The target was the nucleoid-associated protein CMJ77_07345 from Planctomycetales.

Target sequence: MRQAQEMGGRMQEINEQLKVKRVQGEAGGGMVRVEANGLGEILKVTIEPSLIERQELEMIEDLVPAAVNQALRNAKEAHAELMKSLTDGFELPGLDEAMAKFTGGGNITD

Starting minibinder: SRRARRRLKERFNEEALVYLLRIKELREEVRRARRAGDREAARDAARRLREVAEAFQVFLRESIAELDAIDAADADDDD

Predicted structure:
Amino acid sequence: MRQAQEMGGRMQEINEQLKVKRVQGEAGGGMVRVEANGLGEILKVTIEPSLIERQELEMIEDLVPAAVNQALRNAKEAHAELMKSLTDGFELPGLDEAMAKFTGGGNITD
Amino acid sequence: SRRARRRLKERFNEEALVYLLRIKELREEVRRARRAGDREAARDAARRLREVAEAFQVFLRESIAELDAIDAADADDDD
């Protein structure tokens, strides 16, 4: 049986599923909105036209990173939630320790 | 190093997901075969589930050991 070949195909399928997921980030009460996918790729940035009309360059430069960072955090959370949902009702020696070390509830080392 | 730790955590998160999804699918296959009364299919699916679960356990132990080795090397460098 070709376990390694099957696992490679499964990883590709999971990446495709994450690519179709959509997460959002926003800043400034929605004046900048960012869409990303489950892989953390930024797909679209939407800037309120009034920021352009009023020449609010510094505000745009502040809000875009904030909205992007929120979108990226939400993508990471979507991935973590998928992993957590797959462990429901399944227990394996070492799984809880590994999850704590690698996905972490506050003790994860960066 | 910090970069090595980051790469390991990224790899773990990707590969663990694949194992967990495969395990979920095999658990459902066992249930389906048992409901259908297909004893041979149930035994075969259960065997495959055990094999994947055992491989996942090895992966978990190796991942923890690799992270511990990175942490130990970082502690020695700080001294």

All structures and changes in binding described here came from computation, not from measurement.

The first candidate combined N13A and L20F, and predicted binding was weaker. Binder N13 had rested against target M83, and L20 against target L86, T87 and F90. The candidate could not be placed on the target with confidence, so neither substitution could be singled out, and the starting sequence remained the working design.

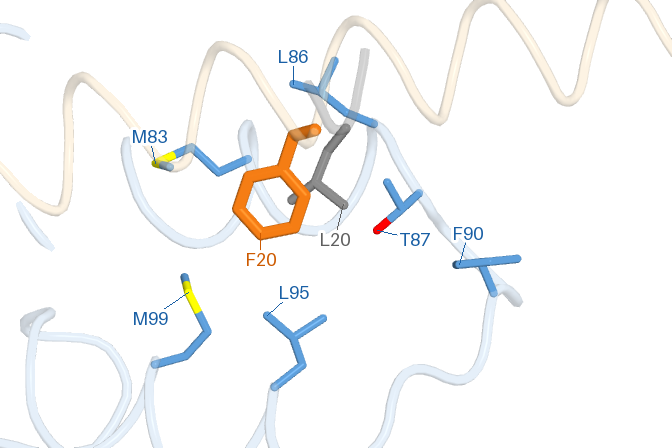
L20F near target L86, T87 and F90, with the old side chain gray, the new one orange and target residues blue. Throughout, dashed lines are the polar contacts of just the one model drawn; a bond that most other predictions lack is treated as absent in the text.

R22W with I64L was predicted to improve binding. In the binder's first helix, R22 had held its positive charge close to target R10. Tryptophan removed that likely repulsion and laid a broad ring against target E6, M7 and R10. In the second helix, L64 kept isoleucine's contacts with target E97 and A98 but lost K101. Both substitutions entered the working design.

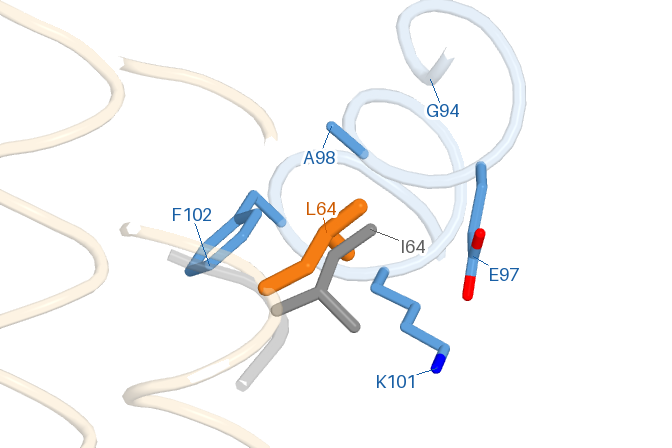
I64L beside target E97, A98 and K101.

F12D was predicted to impair binding severely. The phenylalanine had packed against target A98 and F102, whereas aspartate left no reliable bound structure. A short, charged side chain probably could neither cover this nonpolar surface nor tolerate burial there. F12 was retained.

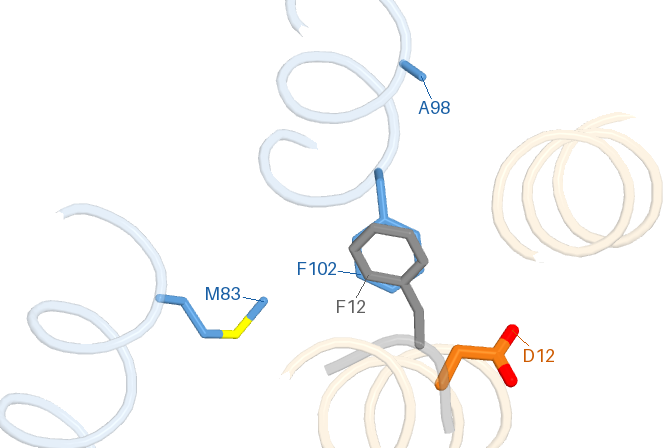
F12D near target M83, A98 and F102.

For Q57E, the predicted effect was positive. Glutamine, in the second helix, had touched target loop residues L92 and P93, while glutamate touched only P93. These contacts did not explain the gain, but E57 was carried forward.

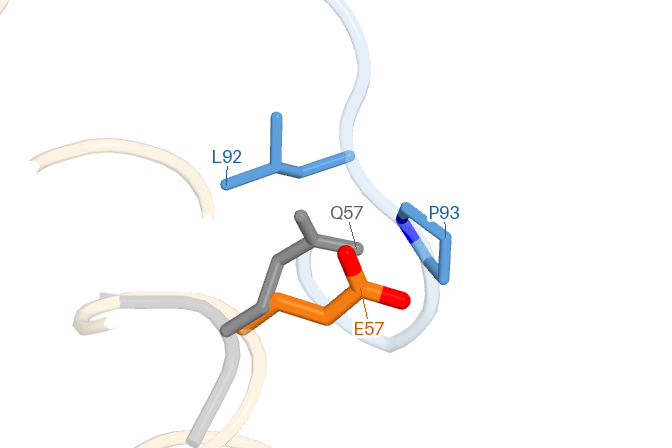
Q57E beside target L92 and P93.

W22T brought a predicted loss. Threonine stayed against target R10 and formed a hydrogen bond with it, but gave up tryptophan's packing on target E6. Broad coverage of this helix seemed to be worth more than the new bond, and W22 stayed.

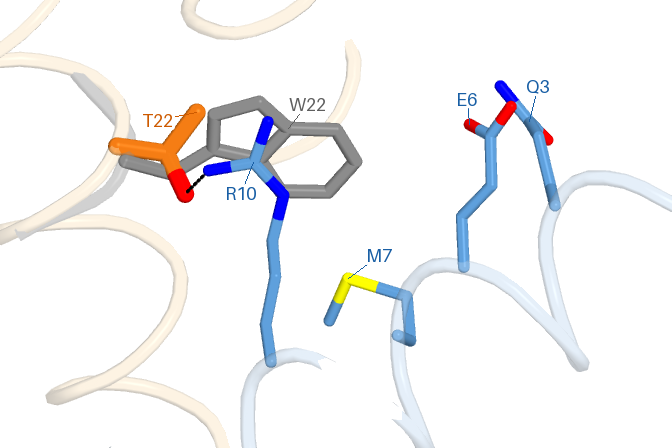
W22T near target E6, M7 and R10.

With L17P, predicted binding was stronger. Leucine had contacted target I14, H79, L82 and M83, of which proline kept I14 and M83. Nearby, binder N13 gained a backbone hydrogen bond to target H79, L20 reached target L95 and L21 reached target R10, although some other packing was lost. Proline usually disrupts a helix, but here it may have let the first helix settle differently against the target. It joined the working design.

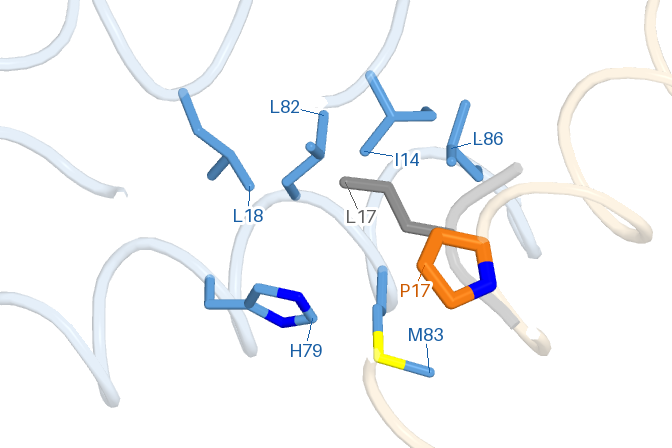
L17P among target I14, H79, L82 and M83.

The next candidate paired N13Y with L64V and left predicted binding about the same. Tyrosine spread over target K76, H79, M83 and T103, keeping the backbone hydrogen bond to H79 but losing asparagine's bond to the backbone of target F102. Valine stayed on target A98 and exchanged E97 for K101. The substitutions could have been individually neutral or could have offset each other, and neither was kept.

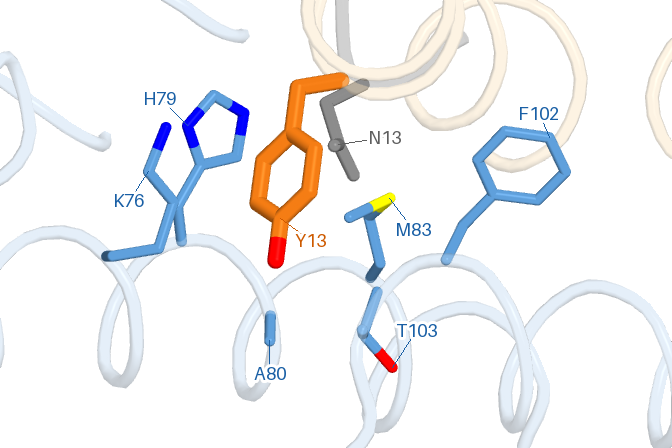
N13Y near target K76, H79, M83 and T103.

F12W was predicted to be harmful. Tryptophan preserved the packing on target M83, A98 and F102 and added a hydrogen bond to T103. However, binder N13 lost its bond to target F102, L20 lost target L95 and E57 lost target P93. Despite new contacts from binder F56 and L60, the larger ring may have disturbed the surrounding fit, and phenylalanine was retained.

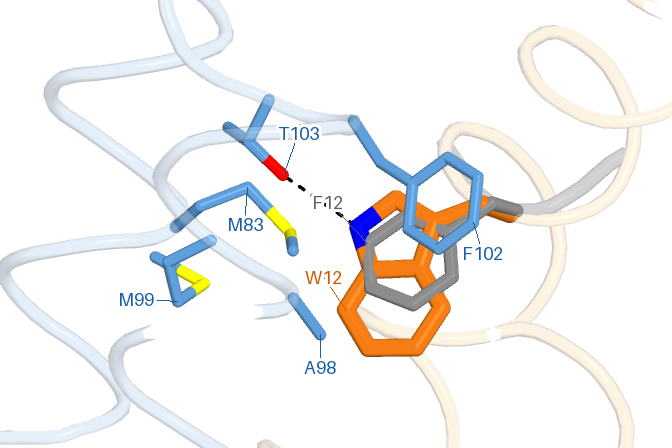
F12W among target M83, A98, F102 and T103.

Together, L8K and N13F gave a large predicted loss. Lysine still touched target F102, but placed a charge near a ring that leucine had covered with hydrocarbon. F13 packed on target H79, M83, F102 and T103, without asparagine's hydrogen bond to F102. Farther along, binder L20 lost target F90 and L95, and R27 lost its bond to the backbone of target G89. Either substitution could have been responsible, and both were discarded.

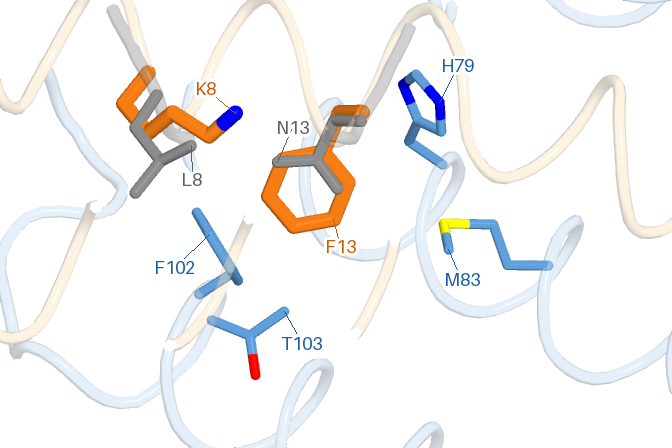
N13F and L8K with target H79, M83, F102 and T103.

Predicted binding was much weaker with V18Y and L21W. Y18 contacted target M7, R10 and M11, as valine had, while W21 added L86 to leucine's contacts with target R10, E13 and I14. Binder R48 gained a salt bridge to target E6, but E14, L20 and E57 lost packing on target M11, L95 and L92, respectively. The bulky rings may have crowded the interface, and the working design was unchanged.

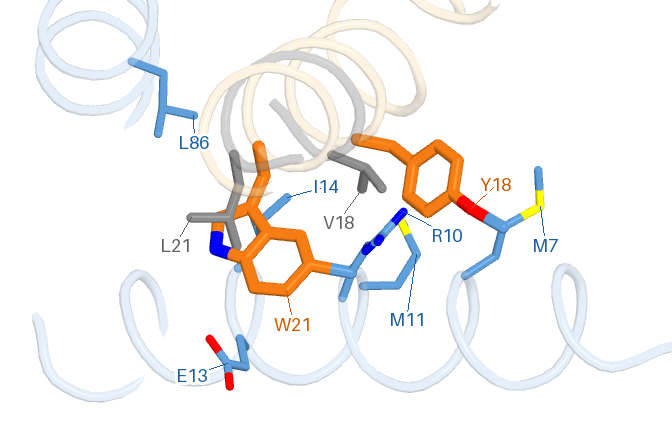
L21W and V18Y against target M7, R10, M11, E13, I14 and L86.

L8F, E14P and K24R together had a strongly negative predicted effect. The original residues had touched target F102, M11 and, only lightly, L86, respectively. No dependable complex emerged for this candidate. Another proline so near P17 might have distorted the first helix, but the cause was unresolved, and none of the substitutions was kept.

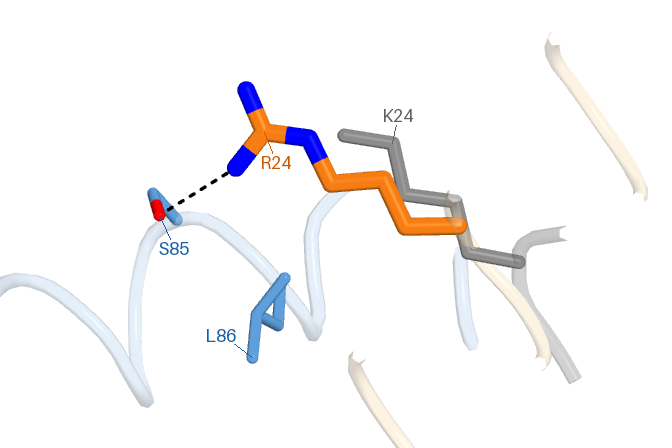
K24R beside target S85 and L86.

Y19R was predicted to be harmless, with no clear gain. Tyrosine had packed on target M7, which arginine only grazed, while binder L20 picked up target M83 and L64 picked up target F102. The ring at position 19 thus appeared dispensable, though the working design kept it.

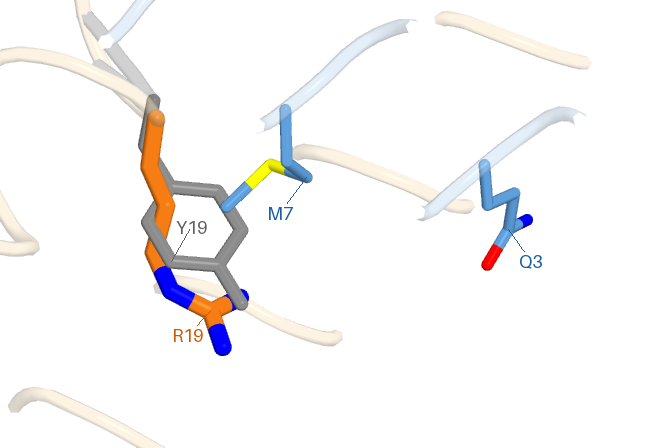
Y19R near target Q3 and M7.

A candidate carrying E25M, E57Q and L67H was predicted to impair binding greatly. Methionine packed on target R10 but gave up glutamate's salt bridge to it, while also removing a like charge near target E13. Q57 undid an earlier predicted gain, touching target L92 but not P93. Histidine kept leucine's contacts with target K101 and F102 but was more polar. Each substitution could have contributed, and all were dropped.

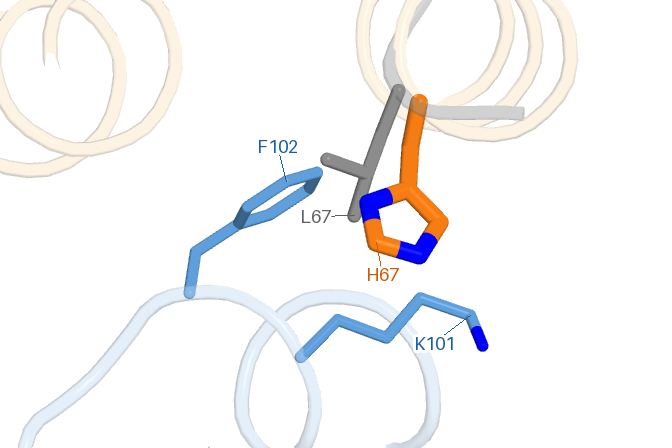
L67H beside target K101 and F102.

The combination of N13Y, R27L and A55P produced a predicted gain. Tyrosine covered target K76, H79, A80, M83 and T103, again keeping the backbone bond to H79 and losing the bond to F102. L27 stayed on target F90, a suitably nonpolar partner, and binder R31 took over the hydrogen bond from R27 to the backbone of target G89. A55 had only brushed target Q3, and proline made no lasting contact. Binder F12 also reached target M99, and L20 reached M83. Since N13Y had brought no gain alongside L64V, it could not be given sole credit. All these substitutions entered the working design.

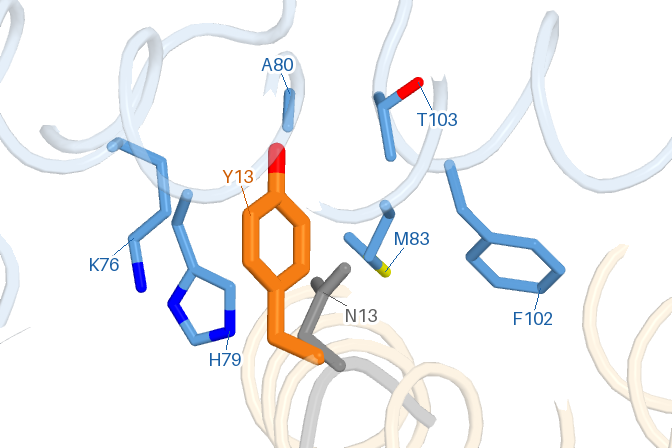
N13Y against target K76, H79, A80, M83 and T103.

For Y13F with P17D, the predicted effect was strongly negative. F13 lay against target F102 and T103, losing tyrosine's contacts with K76, H79, A80 and M83. Aspartate formed a hydrogen bond to target H79 and traded I14 for M11, putting a charge between target M11 and M83. Binder F12 lost target M83 and M99. The interface seemed to have shifted, and Y13 and P17 were retained.

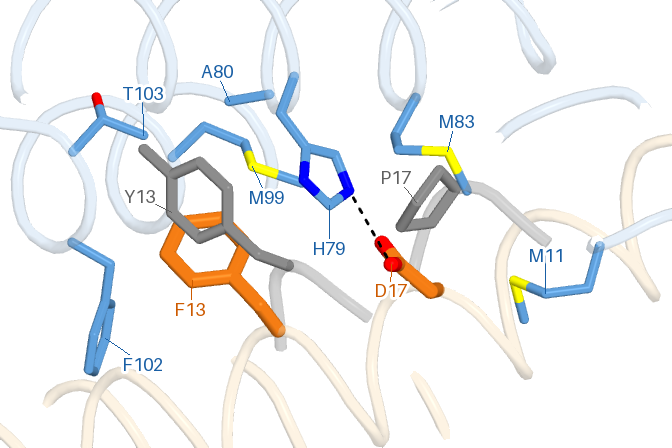
Y13F and P17D near target M11, H79, M83, F102 and T103.

F12L, E57L and L67Y made predicted binding far weaker. L12 kept target A98 and F102 but lost M83, M99 and T103, and neighbouring binder Y13 lost target A80, M83 and T103. L57 still touched target L92 and P93, and Y67 still touched K101 and F102. The smaller side chain at position 12 was a plausible cause, though it was not tested alone, and the candidate was set aside.

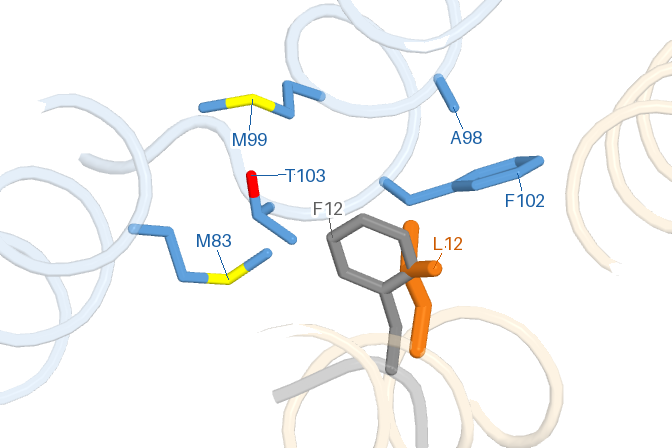
F12L among target M83, A98, M99, F102 and T103.

P17N with E57F resulted in a large predicted loss. Proline had packed on target I14 and M83, and glutamate on target L92 and P93, but with the replacements the binder's position was uncertain. Polar asparagine may have suited its nonpolar surroundings poorly, although its effect could not be separated from that of F57. Neither was adopted.

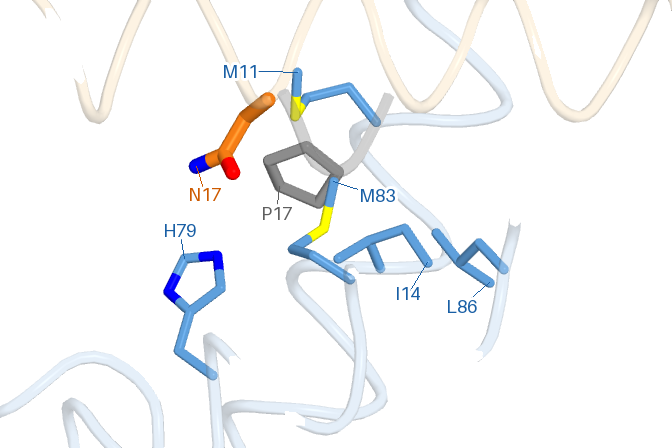
P17N near target M11, I14, H79 and M83.

The best design overall carried N13Y, L17P, R22W, R27L, A55P, Q57E and I64L. Its interface was modelled with confidence, and its predicted binding was much stronger than that of the starting minibinder.

Final sequence: SRRARRRLKERFYEEAPVYLLWIKELLEEVRRARRAGDREAARDAARRLREVAEPFEVFLRESLAELDAIDAADADDDD

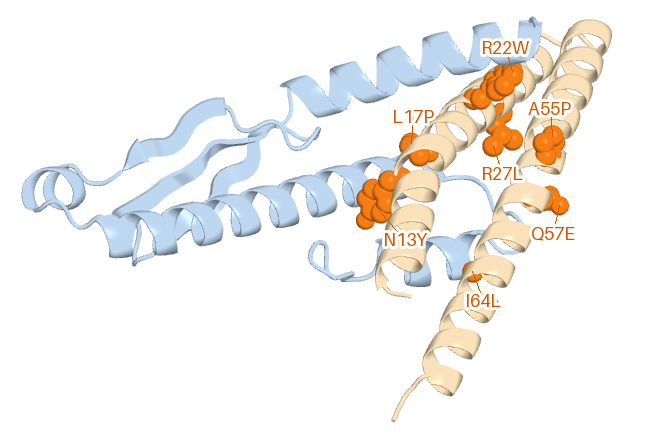
The final complex, with the target pale blue, the binder pale orange and side chains that differ from the start as orange spheres.

For this target, the predictions favored a largely nonpolar face built from both binder helices. Position 12 did best as phenylalanine, covering target M83, A98, M99, F102 and T103, with aspartate and tryptophan each a predicted loss. Proline at 17, against target I14 and M83, was preferred to leucine, and tryptophan at 22, along target Q3, E6, M7 and R10, to threonine. Glutamate was preferred to glutamine at 57, for reasons the contacts left unclear.

Less directly, the predictions supported tyrosine at 13 near target H79, aliphatic residues at 18, 20 and 21, leucines at 8 and 67 against target F102, and the salt bridge from E25 to target R10. They suggested avoiding polar residues at 17, extra bulk at 18 and 21, and a positive charge at 22, although these lessons came from combined substitutions. An added hydrogen bond did not secure a predicted gain when existing packing was lost with it.